# Mutating an antibody Fv against 3-hydroxyanthranilate 3,4-dioxygenase

The starting design is an antibody Fv that sits across a helix, several strands and the neighboring loops of 3-hydroxyanthranilate 3,4-dioxygenase. All structures and outcomes here are computed predictions, with no experiment to confirm them.

Target: MERPVRVRTWVEENRDSFLPPVCNKLLHKEQLKVMFIGGPNIRKDYHIEEGEEVFYQLQGDMVLQVLERGKHRDVAIQQGEIFLLPAGIPHSPQRFANTVGLVIERRRLKTELDGLRYYVGNTTDVLFEKWFYCEDLGTQLAPIIQEAERGHVAVAAGGLLCGDHGGTAPEPDPR

Starting design: VH: EVQLQQSGAELVKAGASVKLSCPASGLSINGEYIHWVKQRPEQGLEWIGRIVMAFGLIKFDPKFQGKATITADTSSNTAYLQLSSLTSEDTAVYYCARQGLFRLDYWGQGTTLTVSS VL: DIQMTQSSSSFSVSLGDRVTITCKATEDINGFLAWYQQKPGSAPRLLISGATTLETGVPSRFSGSGSGKDYTLSITSLQTEDVATYYCQQSYSSVWTFGGGTKLEIK

Here is the predicted structure of the unmutated complex.
Amino acid sequence: MERPVRVRTWVEENRDSFLPPVCNKLLHKEQLKVMFIGGPNIRKDYHIEEGEEVFYQLQGDMVLQVLERGKHRDVAIQQGEIFLLPAGIPHSPQRFANTVGLVIERRRLKTELDGLRYYVGNTTDVLFEKWFYCEDLGTQLAPIIQEAERGHVAVAAGGLLCGDHGGTAPEPDPR
Amino acid sequence: EVQLQQSGAELVKAGASVKLSCPASGLSINGEYIHWVKQRPEQGLEWIGRIVMAFGLIKFDPKFQGKATITADTSSNTAYLQLSSLTSEDTAVYYCARQGLFRLDYWGQGTTLTVSS
Amino acid sequence: DIQMTQSSSSFSVSLGDRVTITCKATEDINGFLAWYQQKPGSAPRLLISGATTLETGVPSRFSGSGSGKDYTLSITSLQTEDVATYYCQQSYSSVWTFGGGTKLEIK
């Protein structure tokens, strides 16, 4: 059994992990993925997973964009607030520089698939989507995003993107 | 390198309004928090508030509600502090500062505002 | 709102002294505390974040400690360039607040 962690101290000691290109660090990684995520990371891709996710903001705010009941909605999560995202809701986290949030999610069951999706503008029309078995979201998203980008989707440049929505380590920054 | 390039002194009559600017270089203000801090002559630091332009996220110390308006312009990469109904109490140096993790790590040099009767 | 109190507004000090500056919060701020140094005519300079973490380029004679509501900044072997006003600041709540400042003066 690991000792309790003083989170603010741990974040300070690992501060490079919360800046580009890495932007996140796992604290626990077995059945529960307990991760702290920094920024900046402004994304247009939506993620869908069958598990619930918990979001808590330790410093600064974030905006979680969701598609709920056919309608786009912005969920602002301010410093000190906690939010439970229900399973199956498409979401896209928007994170700012020098912020730190907590995300908790669980390991996927073998029967579960995650989705990566882009919409046409502010509509609910799907522009691109791909479903995959998620073992390591941070490494698995980059190839899928590149596939979408070659297709017809404008995505943010990799150099300023860090952090994943509820996943593991961010995709590497090639710049 | 991050730089917050505040303008120099402003002299403004009581009752008027003023808009102080904080142009930034080496960062995009759209994804960064910019804070404003007031310091009256020979007095301490007072936190006014902060902004990140993305999604219009603004927070003020309640005592500046109605006195101060914080805005930003992404096209010019500039944060602004507007002060209304100026009195002698508003005579101060006004700093802008960038938010790092848990602190303000880069500060502008300050703009001195003098309110004349 | 969380109020920050620095009980001494000034100290008369001698070069080489060990100086301790205190800061008290009205609520537990869980180490979300920074210390700033301000010299006359200049903007504040960050010294310490997270109550204890020394910022790059800050001399090792500076240190911070404390927890809960009570925090201190210490300077061992005071130098002439350390003559300044020192402010604490909490970032625990969404409304940030500064202490009133503590000015060091050479006697």

Binder residues are marked HC (heavy chain) or LC (light chain), and unmarked residues belong to the target. Numbering runs sequentially along each chain rather than following an antibody scheme.

In CDR-H2, HC V52, HC A54, HC F55 and HC L57 gather around target F96, while nearby HC Y33 and HC R50 hold D61 with hydrogen bonds and a salt bridge. CDR-H3 sets HC F102 between the helix carrying R8 and V11 and the strand carrying L58 and Q59. The light chain meets the charged stretch of R6, R8, E12 and R15, and its CDR-L3 backbone hydrogen-bonds to Q79.

## Trial 1: HC E32D

HC E32, in CDR-H1, rests against target A97. Shortening it to aspartate is predicted to destabilize the complex, so the starting design remains the parent sequence. The aspartate only grazes A97, and HC A54 loses contact with F96. With the charge unchanged, lost reach is the likely cost.

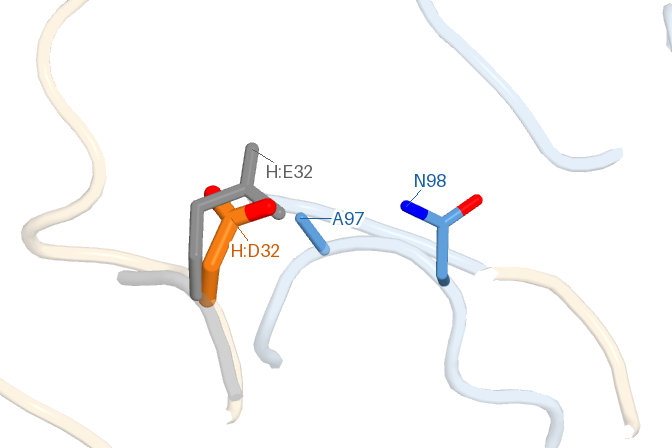
HC E32D beside target A97 and N98, with the old side chain in gray, the new one in orange and target residues in blue. Here and below, any dashes link polar atoms that lie close in one sampled model; the text follows the consensus of the predictions, so the two can differ.

## Trial 2: HC G100H / LC F32Q / LC Y92L

HC G100 and LC Y92 make backbone hydrogen bonds to Q59 and Q79, respectively, and LC F32 lies against R8 and L58. The combination is computed to be strongly unfavorable and is dropped. No reliable pose emerges, so there are no new contacts to read. Histidine may crowd CDR-H3, or the loss of the LC F32 ring may matter.

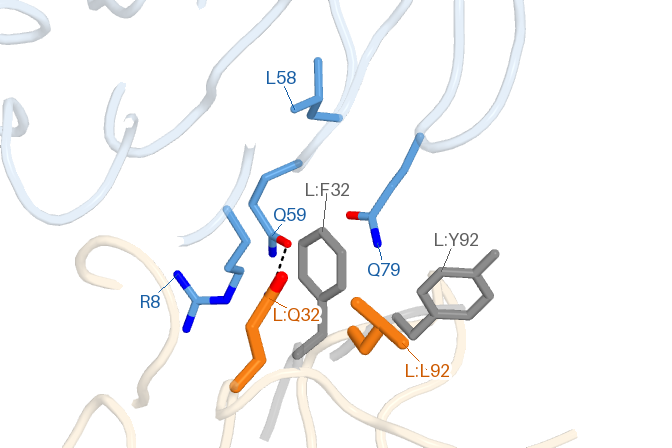
LC F32Q and LC Y92L with target R8, L58, Q59 and Q79.

## Trial 3: HC E32D / LC Y92L

This pairs two earlier mutations, at the positions touching A97 and Q79. The variant is a poorer predicted binder, and the parent sequence stands. LC L92 keeps the backbone bond to Q79, but HC D32 merely brushes A97 and N98, HC A54 leaves F96, and HC F55 leaves Q65. The pattern resembles that of HC E32D alone.

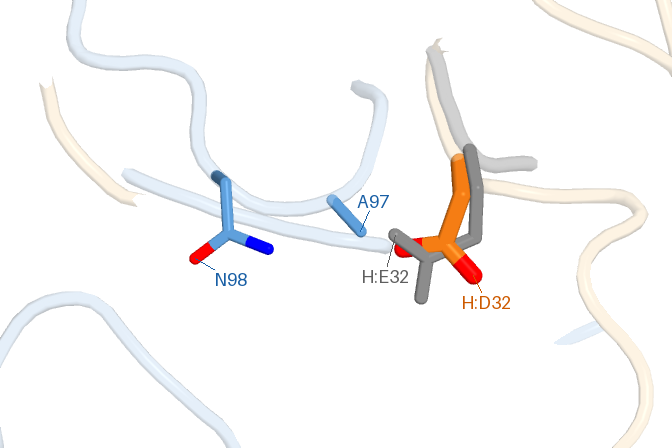
HC E32D near target A97 and N98.

## Trial 4: HC Y33F / HC F55L

HC Y33 hydrogen-bonds to the side chain and backbone of D61 and touches G60 and T99. HC F55 covers V63, Q65, Q94 and F96. The predicted effect is negative, and neither mutation is kept. HC F33 sits against D61, F96 and T99 but has no hydroxyl to bond with, while HC L55 reaches only V63 and Q94. Either loss could outweigh a new contact between LC S94 and Q79.

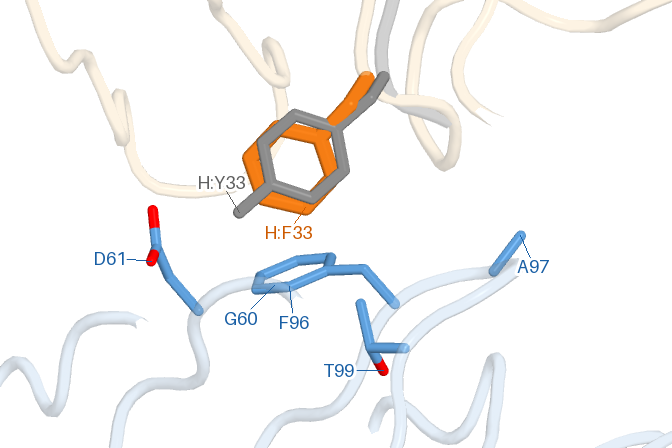
HC Y33F among target G60, D61, F96, A97 and T99.

## Trial 5: HC G31A / LC N30Q / LC G31L

HC G31 bonds backbone to backbone with A97. In CDR-L1, LC N30 hydrogen-bonds to R6, and both it and LC G31 bond to R8 through the main chain. Together the mutations are predicted to stabilize the complex, and all three enter the parent sequence.

HC A31 keeps its bond, but LC Q30 and LC L31 make only glancing contacts. LC G50 also loses its bond to R8, and HC F102 comes away from E12. These contacts do not explain the gain, which cannot be assigned to any one mutation.

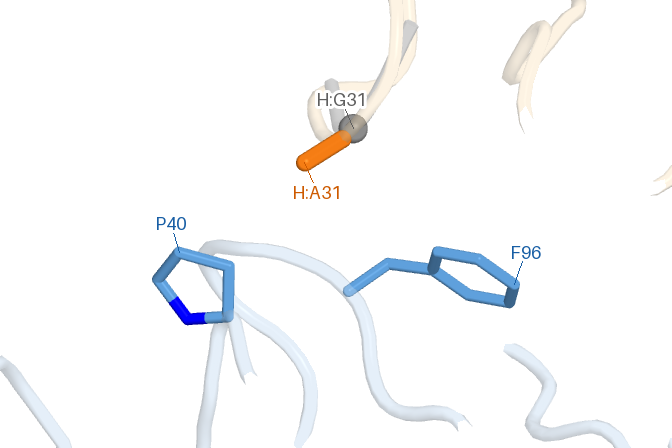
HC G31A with target P40 and F96.

## Trial 6: HC L101H / LC Y92F

HC L101, in CDR-H3, leans on R15 and N98, and LC Y92 offers its backbone to Q79. The pair is computed to be unfavorable and is discarded. Both new residues retain those contacts, but the salt bridge from LC E55 to R15 disappears. A polar ring beside R15 may disturb the arginine, although the histidine is not tested alone.

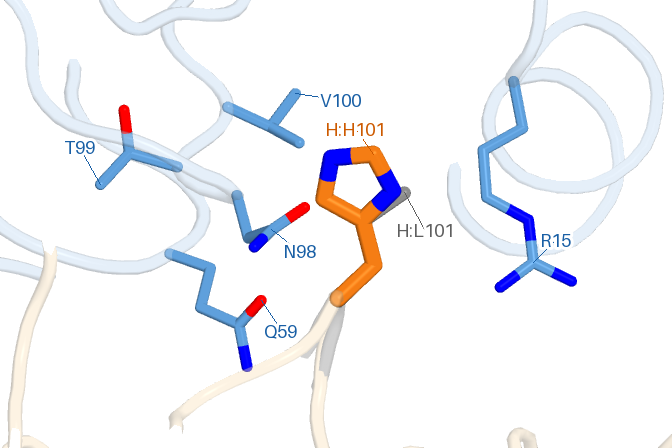
HC L101H with target R15, Q59, N98, T99 and V100.

## Trial 7: HC F55L / HC G100S

HC F55 still spans V63, Q65, Q94 and F96, while HC G100 now just brushes N98. These mutations are predicted to destabilize the complex severely, leaving the parent sequence unchanged. The variant has no dependable pose. HC F55L still allows one in trial 4, whereas trial 2 also replaces HC G100 and loses it. This suggests, without proving, that CDR-H3 needs glycine's small size or backbone freedom here.

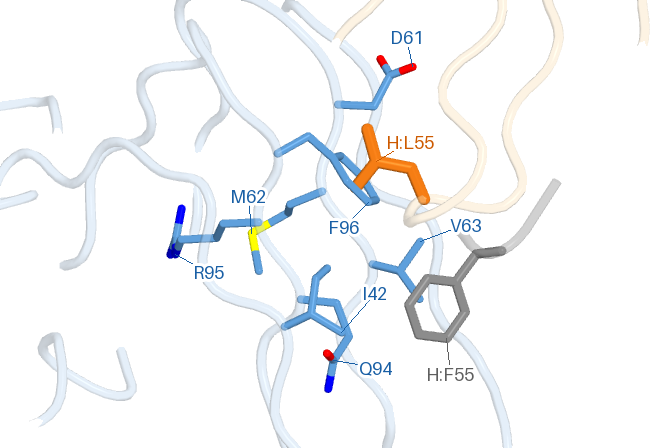
HC F55L laid onto the parent sequence's pose, near target V63, Q94 and F96.

## Trial 8: HC Y33F / LC L31K / LC S91F

HC Y33 bonds to D61, LC L31 skims R6 and R8, and the LC S91 backbone bonds to Q79. The result is a poorer predicted binder and is set aside. HC F33 lies against F96 and T99 without the D61 bonds, and LC F91 only grazes Q59 and Q79. LC K31 finds no steady partner, perhaps repelled by the arginines. HC F102 regains E12, but the lost hydrogen bonds plausibly count for more.

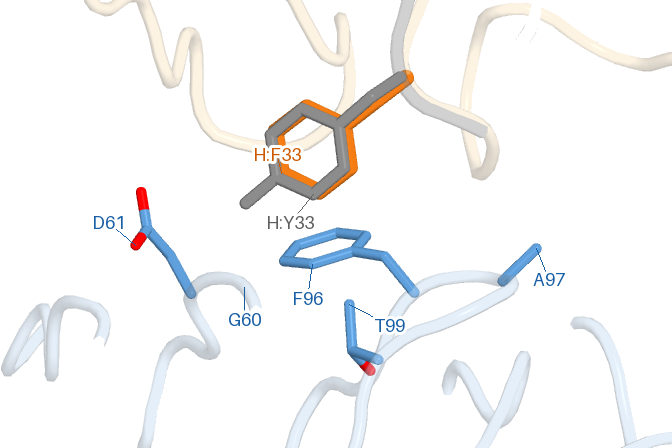
HC Y33F beside target D61, F96 and T99.

## Trial 9: HC E32D / LC Q30D

HC E32 rests on A97, and LC Q30 hardly reaches R8. The predicted effect is positive, so both mutations join the parent sequence. LC D30 forms a salt bridge with R6, while HC D32 lightly touches A97 and N98. Since HC E32D alone is unfavorable in trial 1, the salt bridge is a plausible explanation, but the background has changed and LC Q30D is not isolated.

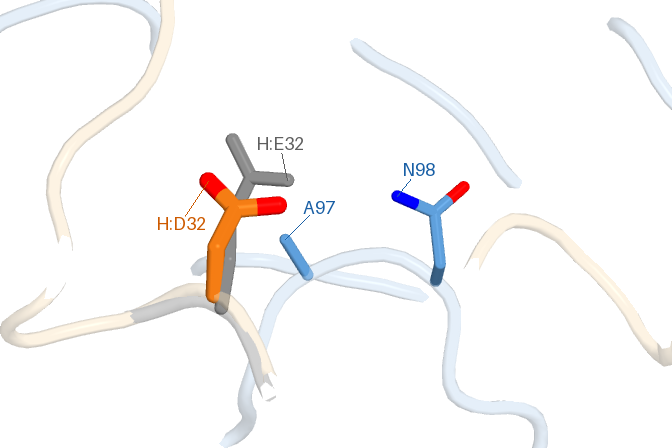
HC E32D alongside target A97 and N98.

## Trial 10: HC A31T

HC A31 engages the target through its backbone bond to A97. Threonine here is computed to be favorable and is carried forward. It preserves that bond and adds packing against the loop residues P40 and I42, although LC S93 loses its bond to Q79. The branched side chain probably covers a nonpolar patch beyond alanine's reach.

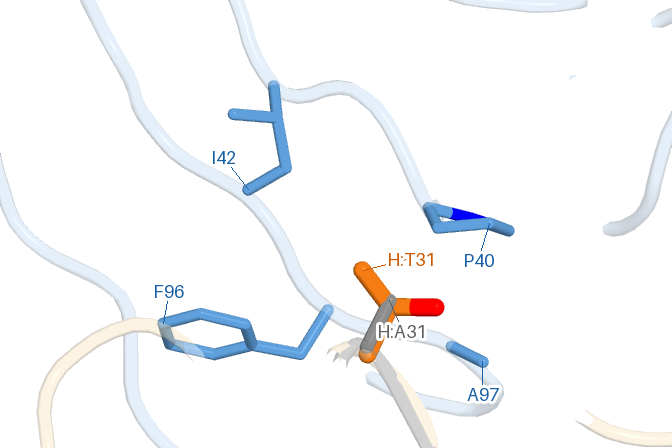
HC A31T with target P40, I42, F96 and A97.

## Trial 11: HC T31L / HC L57A / LC S49I

HC T31 contacts P40, I42 and A97, HC L57 lies against F96, and the framework residue LC S49 hydrogen-bonds to E12 and R15. The set is predicted to destabilize the complex and is not kept.

HC L31 maintains the threonine's contacts, but HC A57 falls short of the target and LC I49 only brushes the helix. LC T53 loses its contact with E12, and LC E55 its salt bridge with R15. Thinner cover on F96 and a disrupted polar network could both contribute.

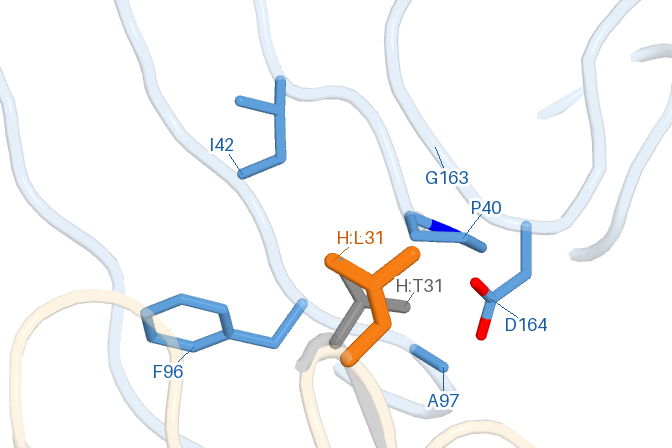
HC T31L near target P40, I42, F96 and A97.

## Trial 12: HC A54G / LC L31G

HC A54 sits on F96, and LC L31 skims R6, R8 and T9. The predicted effect is neutral, so the parent sequence stays. HC G54 hardly reaches F96, while LC D30, LC G31 and LC G50 gain backbone bonds to R8, and LC S93 regains Q79. The gains may offset the lost packing, or both may matter little.

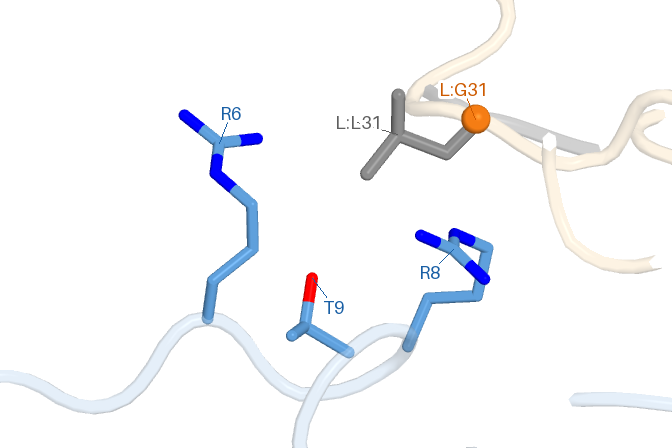
LC L31G with target R6, R8 and T9.

## Trial 13: HC Y33D / HC Q99N

HC Y33 bonds to D61 and rests on T99. HC Q99 holds N98 through both its backbone and its side chain. This variant is a far poorer predicted binder and is dropped. HC D33 has no steady target contact, and the shorter HC N99 keeps only its backbone bond. Contacts regained at V63 and Q79 do not compensate. Beyond the lost bonds, a carboxylate near D61 probably adds repulsion.

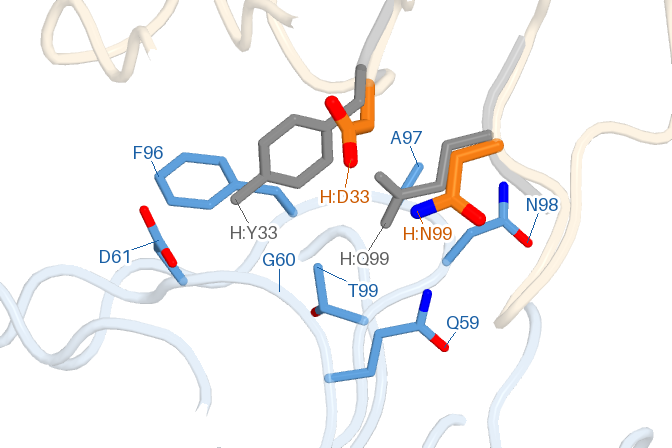
HC Y33D and HC Q99N near target D61, N98 and T99.

## Trial 14: LC L31G / LC Y92L

LC L31 lies loosely by R6, R8 and T9, and LC Y92 bonds to Q79. The complex is predicted to be about as stable as before, and neither mutation is adopted. The backbone bonds to R8 return as in trial 12, and HC L57 gains V63, but HC F102 loses R8. LC L92 keeps the Q79 bond, as expected for a main-chain interaction.

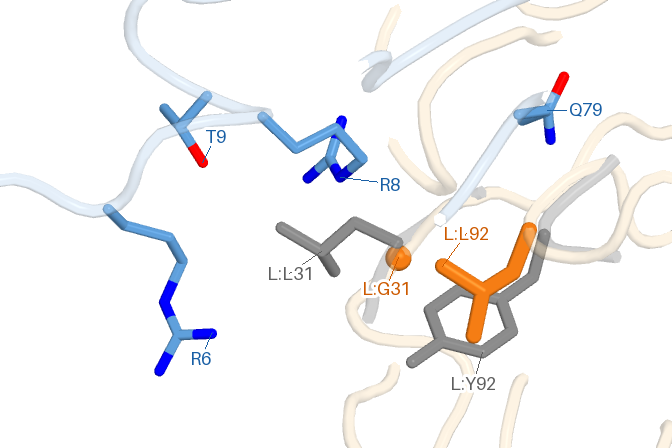
LC L31G and LC Y92L with target R6, R8, T9 and Q79.

## Trial 15: HC A54G / LC L31G / LC Y92L

This merges trials 12 and 14, changing the residues that rest on F96, skim the R8 region and bond to Q79. The computed effect is again neutral, and the parent sequence is retained. HC G54 and LC G31 only graze the target, and LC L92 keeps its bond. HC L57 gains V63 and LC S93 regains Q79, while HC F102 loses R8. The three replaced side chains appear dispensable in this background.

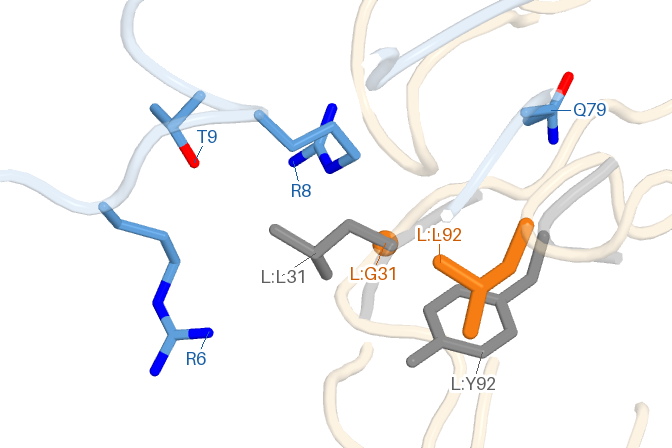
LC L31G and LC Y92L beside target R6, R8, T9 and Q79.

## The final design

The best design is the one from trial 10, a far better predicted binder than the start. It carries HC G31T / HC E32D / LC N30D / LC G31L.

Final design: VH: EVQLQQSGAELVKAGASVKLSCPASGLSINTDYIHWVKQRPEQGLEWIGRIVMAFGLIKFDPKFQGKATITADTSSNTAYLQLSSLTSEDTAVYYCARQGLFRLDYWGQGTTLTVSS VL: DIQMTQSSSSFSVSLGDRVTITCKATEDIDLFLAWYQQKPGSAPRLLISGATTLETGVPSRFSGSGSGKDYTLSITSLQTEDVATYYCQQSYSSVWTFGGGTKLEIK

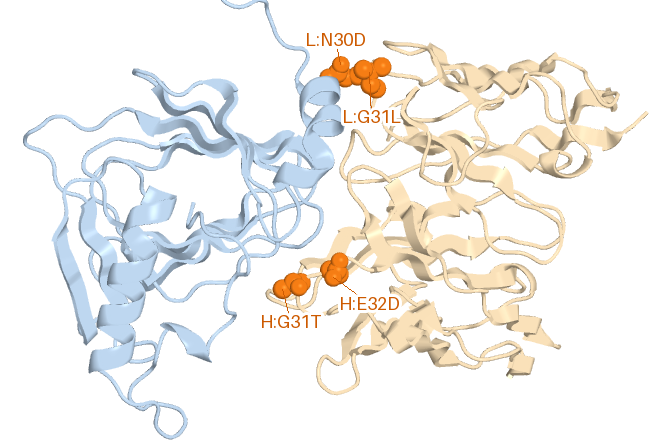
The whole final complex, with the target in pale blue, the binder in pale orange and side chains that differ from the start as orange spheres.

## What this target wants from a binder

The predictions favor keeping the heavy-chain core: tyrosine at HC 33 to bond with D61, large hydrophobic residues at HC 55 and HC 57 around F96, glutamine at HC 99, glycine at HC 100 and leucine at HC 101. These preferences are inferred from combined mutations. The HC R50 salt bridge and the HC F102 ring also look central, but neither residue is varied.

At the rim, the predictions favor threonine at HC 31 against P40 and I42, the only gain traced to a single mutation, and probably an acid at LC 30 facing R6. The helix appears to suit an aromatic ring at LC 32 and polar partners at LC 49 and LC 55. HC 54, LC 31 and LC 92 seem more forgiving.

The predictions argue against adding a side chain at HC 100, removing the hydroxyl or placing an acid at HC 33, trimming the large side chains over F96, and disturbing the polar contacts with E12 and R15.